Fitting a minibinder to a clostridial PC4 domain protein

How does a small helical protein hold on to a surface where arginines, lysines and polar amides lie alongside a tryptophan and a methionine? Charged and polar groups need partners to replace the water they give up, while nonpolar groups need a close-fitting cover. That was the problem posed by the strands and loops of our target, a transcriptional coactivator p15 (PC4) C-terminal domain-containing protein from Clostridia.

The target sequence was: MVVKNGEITKTFGVISEGKWNKEVNLISWNGRKEQIDIRGWNDTHTECAKGVVLSLEEAKALRDILNGMEL

The starting minibinder, 82 residues long, was: QLYLTMKDLNKSPKFNAFLDRMDGTGLMPEILNFVSDVLDEAEKVGISKLEKVAKIIAKKYVKSGVSEKDLDELINIMVEAA

Predicted structure:
Amino acid sequence: MVVKNGEITKTFGVISEGKWNKEVNLISWNGRKEQIDIRGWNDTHTECAKGVVLSLEEAKALRDILNGMEL
Amino acid sequence: QLYLTMKDLNKSPKFNAFLDRMDGTGLMPEILNFVSDVLDEAEKVGISKLEKVAKIIAKKYVKSGVSEKDLDELINIMVEAA
């Protein structure tokens, strides 16, 4: 979907590349406080897929869960 | 010449409370695109048709993951702000 009223304020990394690049970013929606955001983006960051938003505490919990997984 | 802008909505306490509730959902781009589409179409057809236009556009956004109840509340907020 075309991105309206959103700004990537920091990029943490790219999980995978393809037609959508799955990224972990800080985003400010509608000028609101930045949140950790995981979603797909096109190369120009003008369109995005559905995503998940994490608080800092949720991101810490996700880190711990992923570290405990047998991958 | 009465019309509704995002700047007008950002002054609405009900709109801000709605966005506060939605902040953690990951649906902010969907919600903001819905609002933008409604404002754009209402400008074309007239502010008096805001609710009608919003209900039509809302059908498009129900499948995006925003609940019908939340879209109805948002429509009421926009109508009240207009």

All the structures and binding effects here were computed, not measured, and may be mistaken.

In the starting model, the binder's third helix lay against the target's W29 and amino terminus, its second helix faced target R32, and its first reached target N30. Each variant was made from the best design so far, which I will call the template.

The first variant combined N16->V in helix 2 with L32->A in helix 3. Binder N16 had only grazed target R32, whereas L32 had rested against target N5, W29 and N30. The sequence containing both mutations was predicted to bind far more loosely. No reliable pose emerged. Shortening the leucine may have removed important packing, but its effect could not be separated from that of the valine.

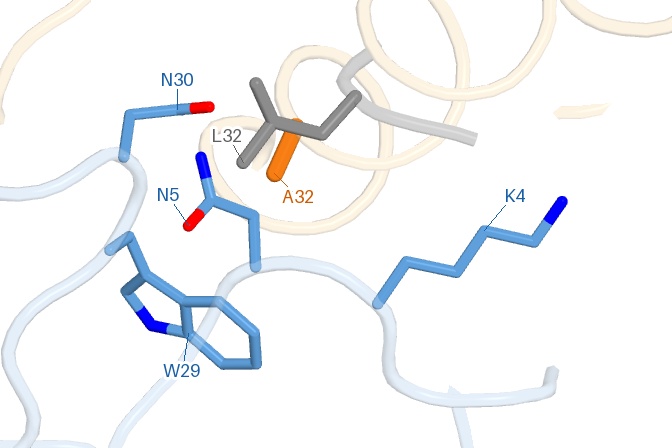
L32->A near target K4, N5, W29 and N30, with the old side chain gray, the new one orange and target residues blue. Each close-up shows one of several predicted models, with close polar atoms joined by dashes; the text follows the consensus of the predictions, so the two can differ.

E30->L replaced a helix 3 glutamate that lay against target M1. Carrying it, the binder was impaired in predicted binding relative to the template. The leucine still met M1, but the backbone hydrogen bond from binder G26 to target R39 disappeared, suggesting a disturbance in the nearby binder loop.

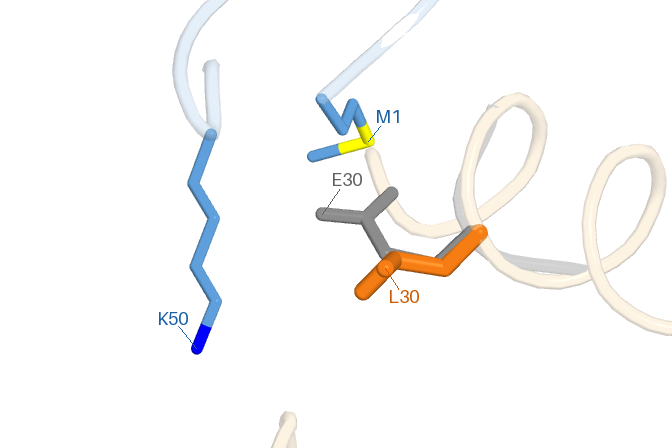
E30->L beside target M1 and K50.

Now consider M28->L, at a helix 3 residue that leaned on target W29. It tended to worsen computed binding. Leucine kept that contact, yet binder G26 lost its bond to target R39 and binder P29 left target C48. Perhaps a branched side chain seated the helix less well than flexible methionine.

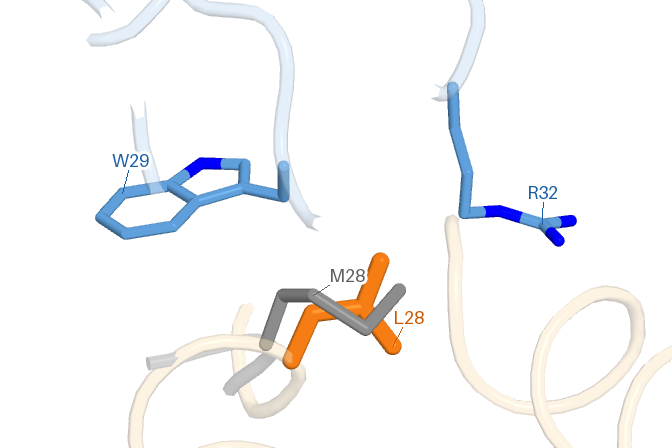
M28->L beside target W29 and R32.

E30->N put a shorter, neutral amide in place of the glutamate touching target M1. This sequence bound far more loosely than the template in the prediction. The M1 contact survived and binder S36 gained contact with target K4, but the bond from binder G26 to target R39 was again missing. That loss may have contributed, though it did not explain why asparagine fared so poorly.

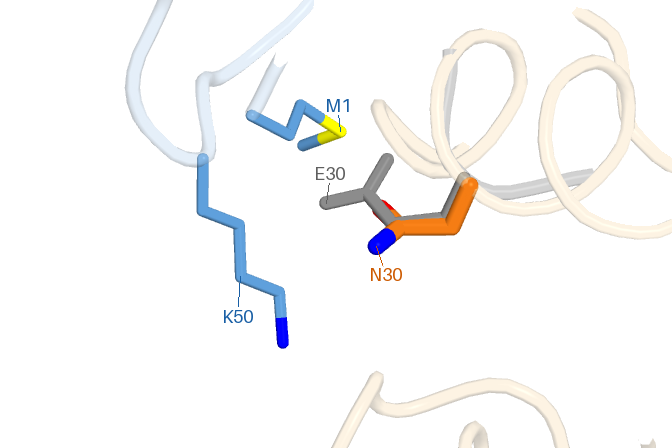
E30->N with target M1 and K50.

P29->F changed the proline early in helix 3, which had nestled among target M1, W29, R39 and C48. With this mutation, modelled binding was impaired. Phenylalanine retained only W29 and C48. Binder L32 and N33 gained hydrogen bonds to target N5, but binder D23 lost its salt bridge to target R32, G26 its bond to target R39, and E30 its contact with target M1. The larger ring probably shifted the binder on the site.

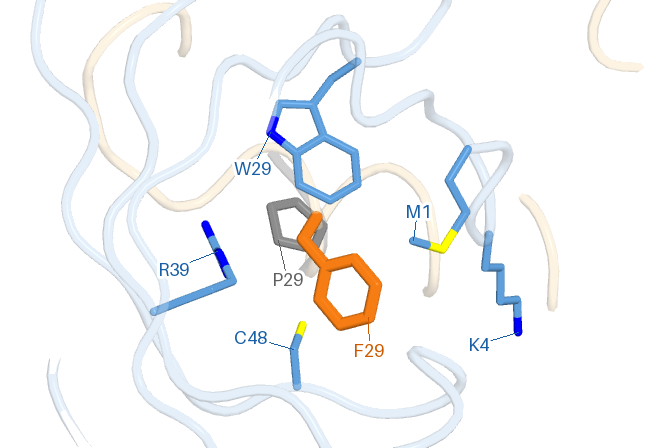
P29->F among target M1, K4, W29, R39 and C48.

Take E30->W, which exchanged the glutamate against target M1 for a large aromatic residue. It tended to leave predicted binding alone, and the template was kept. Tryptophan reached target A49 and K50 as well as M1, while binder P29 lost touch with M1, so gains may have offset losses. Unlike leucine and asparagine, it preserved the bond from binder G26 to target R39. Negative charge was apparently not essential here.

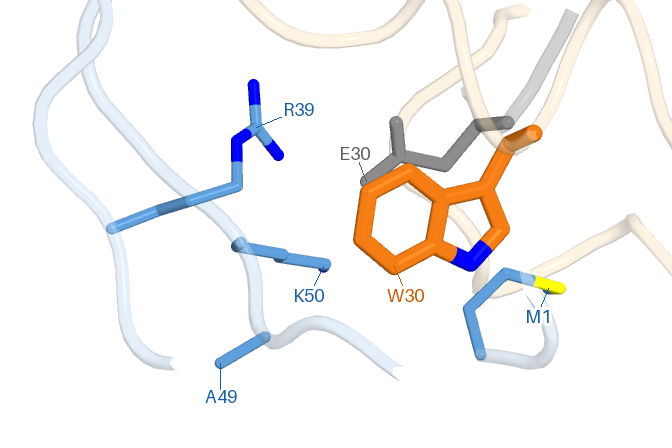
E30->W with target M1, R39, A49 and K50.

L19->V shortened a helix 2 leucine that lay against target R32. The resulting sequence was expected to bind much more loosely. Valine still touched R32, so the contacts offered no explanation. Its poorer helix propensity, or a less exact fit, may have been responsible.

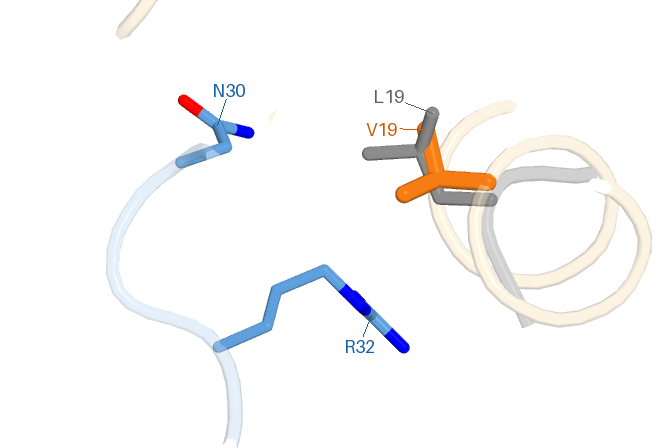
L19->V near target N30 and R32.

Another variant paired D20->F with L32->V. Binder D20, in helix 2, had formed a salt bridge with target R32, and L32 had covered target N5, W29 and N30. Carrying both, the binder was greatly impaired in predicted binding. It could not be placed on the target with confidence. Losing the charge, trimming the leucine, or both could have been the cause.

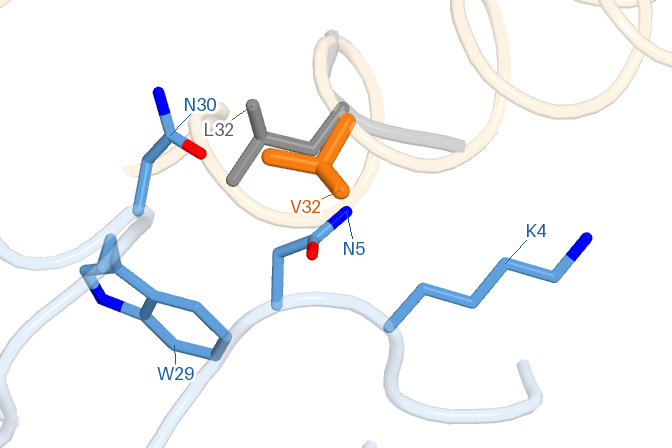
L32->V, with the variant laid onto the template's pose, near target K4, N5, W29 and N30.

Turn to N10->Y in helix 1, where the asparagine had made a hydrogen bond to target N30. This mutation worsened computed binding by a large margin. Tyrosine also bonded to N30 and even pressed against it, while binder P29 lost contact with target C48. Making room for the ring may have spoiled the fit elsewhere, although the visible changes were small for such an effect.

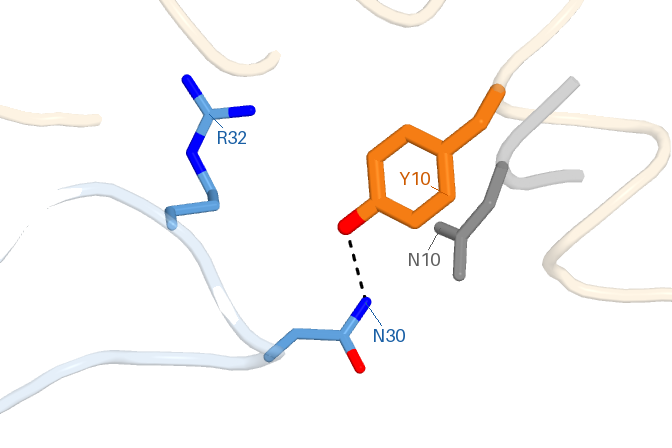
N10->Y beside target N30 and R32.

G26->N and N33->G came together. The loop glycine had bonded through its backbone to target R39, while N33, in helix 3, had touched target M1 and K4 and bonded to the backbone of target V2. The sequence containing the pair was modelled as binding more loosely. The new N26 bonded to the backbones of target G51 and V53 and met V52, giving up the R39 bond, and G33 merely brushed target K4. Binder S36 gained contact with K4, and P29 lost target C48. The new bonds apparently did not repay the losses, but neither mutation was tested alone.

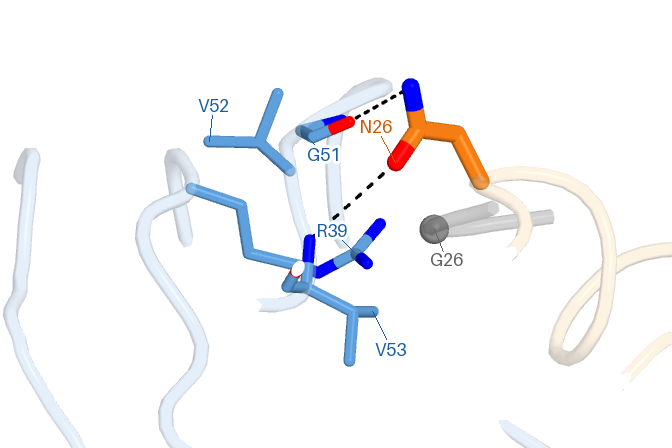
G26->N with target R39, G51, V52 and V53.

L19->Y placed an aromatic ring where the helix 2 leucine had met target R32. Relative to the template, this binder was severely impaired in predicted binding. There was no dependable pose to inspect. Taken with valine, the result suggested a position sensitive to shape, accepting neither the smaller nor the larger replacement.

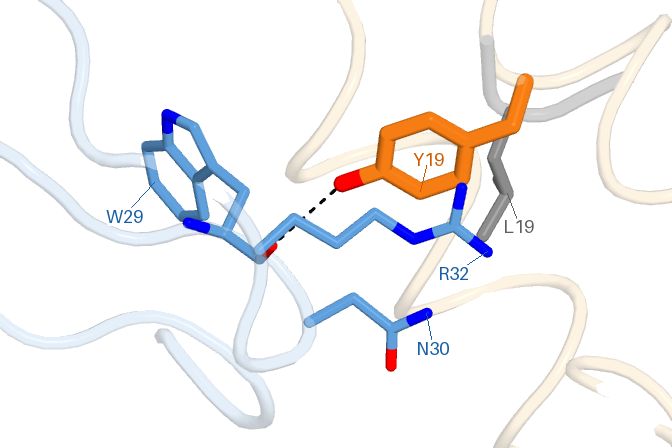
L19->Y near target W29, N30 and R32.

Consider G24->H, in the loop between helices 2 and 3, where glycine had made only glancing contact with target Q35 and V53. It tended to improve predicted binding, and this variant became the template. Histidine likewise only skimmed those residues, so its contacts did not account for the gain. One possibility is that replacing glycine restricted the loop to more useful conformations.

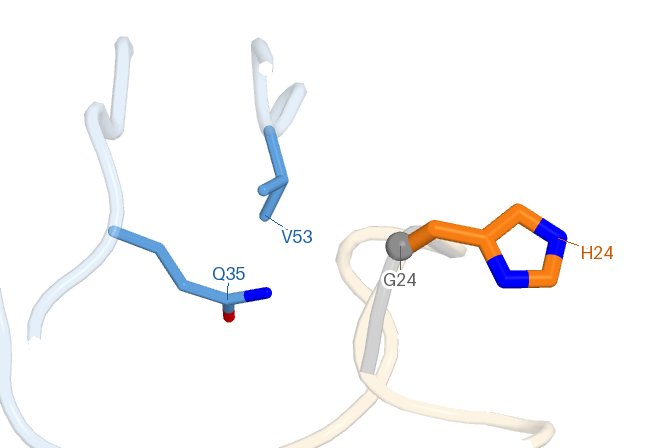
G24->H beside target Q35 and V53.

On the template now carrying H24, D23->E lengthened a helix 2 acid that had formed a salt bridge with target R32, lain against target Q35 and made a backbone hydrogen bond to it. The sequence was predicted to bind with about the same tightness, and the mutation was not kept. Glutamate preserved all those interactions, and binder N16 gained a hydrogen bond to R32. Either acid seemed able to reach the flexible arginine.

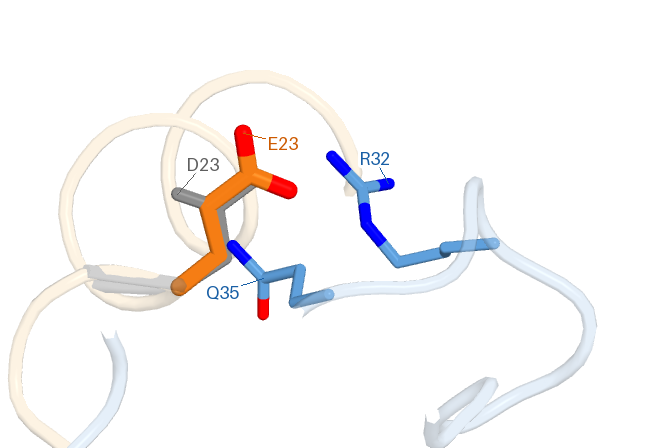
D23->E with target R32 and Q35.

N16->W enlarged the helix 2 residue at the fringe of target R32. Carrying it, the binder was far weaker in computed binding than the template. No trustworthy pose was found, leaving the cause uncertain. The bulky indole may have crowded the approach to the arginine.

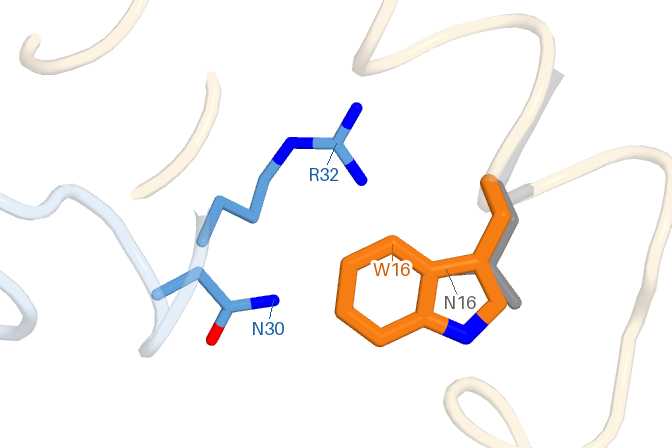
N16->W, with the variant laid onto the template's pose, near target N30 and R32.

Now take L19->A with D20->H, altering both the leucine that lay against target R32 and the aspartate that paired with its charge. Together they sharply worsened predicted binding. Alanine still touched R32, but histidine scarcely did, and that salt bridge was gone. Binder D23 settled against R32 and lost its backbone bond to target Q35, P29 left target R39 and C48, and S36 met target K4. A weakened hold on the arginine may have unsettled the wider interface, though each mutation's share was unknown.

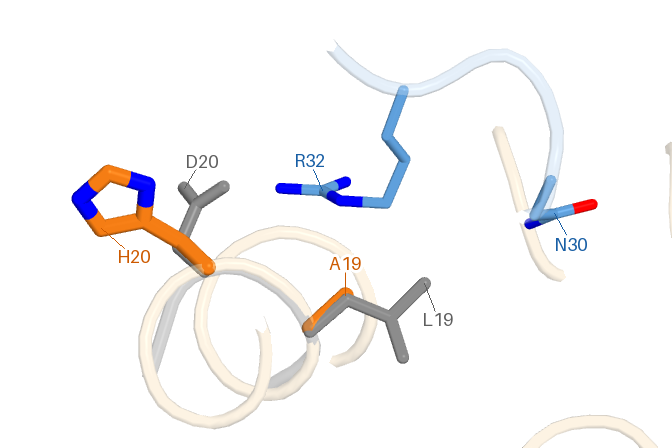
L19->A and D20->H beside target N30 and R32.

K7->E was combined with S36->H. Binder K7, in helix 1, had no lasting contact with the target, and S36, in helix 3, had only grazed target K4. The sequence containing both was predicted to bind more tightly, and it became the template. H36 lay against K4 and hydrogen-bonded to target N5. Binder L32 also gained contact with K4, while N33 lost its contact and D37 its salt bridge with that lysine. Histidine's longer reach and polar ring offered a plausible explanation. Yet E7, still without a steady contact, might have helped by making the binder more negative near a basic site, so the credit belonged to the pair.

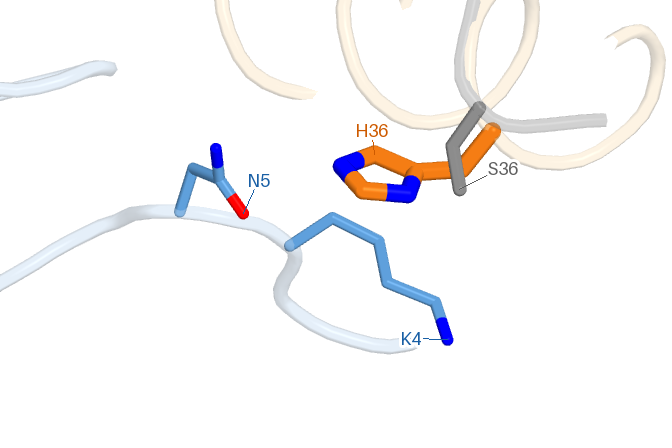
S36->H with target K4 and N5.

P29->W, made on the template with E7, H24 and H36, replaced the proline seated among target M1, W29, R39 and C48. With it, the binder was greatly impaired in modelled binding. The new tryptophan touched target K4, W29, W41 and C48 and made a backbone hydrogen bond to target N5, abandoning M1 and R39. Binder N33 gained bonds to target K4 and N5, and S64 a backbone bond to target K50, but binder E30 and N33 both lost M1, and L32 lost K4. As with phenylalanine, a large ring probably disrupted a fit that new contacts could not replace.

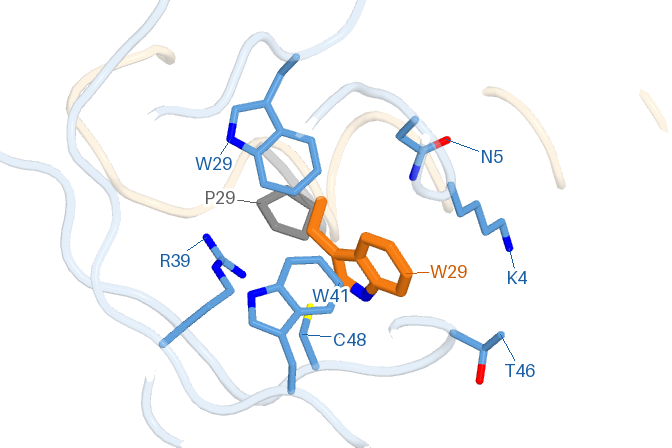
P29->W among target K4, N5, W29, R39, W41 and C48.

The best design overall carried K7->E, G24->H and S36->H. It was predicted to bind far better than the starting design, with a confidently modelled interface. Its sequence was: QLYLTMEDLNKSPKFNAFLDRMDHTGLMPEILNFVHDVLDEAEKVGISKLEKVAKIIAKKYVKSGVSEKDLDELINIMVEAA

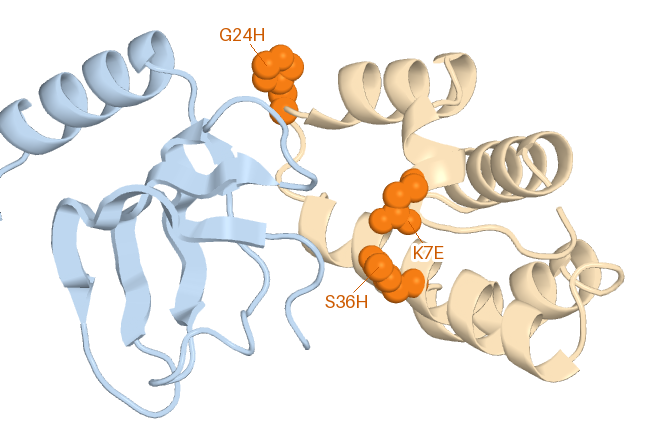
The whole final complex, with the target pale blue, the binder pale orange and the side chains from K7->E, G24->H and S36->H as orange spheres.

So what did this target want from a binder? Around target W29 and the amino terminus, the predictions favored closely fitting nonpolar side chains on helix 3: flexible M28, compact P29 and probably full-length L32, which was changed only in pairs. Around target R32, they favored leucine at binder position 19 beside acids at 20 and 23. Either acid served at 23, while the case for D20 rested on paired mutations. Hydrogen bonds completed the interface, from binder N10 to target N30, from binder N33 to the backbone of target V2, and from the backbones of binder G26 and K63 to target R39 and K50, respectively. The predictions also favored histidine at binder position 24, and histidine at 36 together with glutamate at 7.

They argued against large aromatic residues at binder positions 10, 16, 19 and 29, against valine at 19 and leucine at 28, and against leucine or asparagine at 30, where glutamate and tryptophan both served. On this surface, extra contacts alone were a poor guide to predicted binding, and the favored designs kept their hold on target M1, W29, R32 and R39.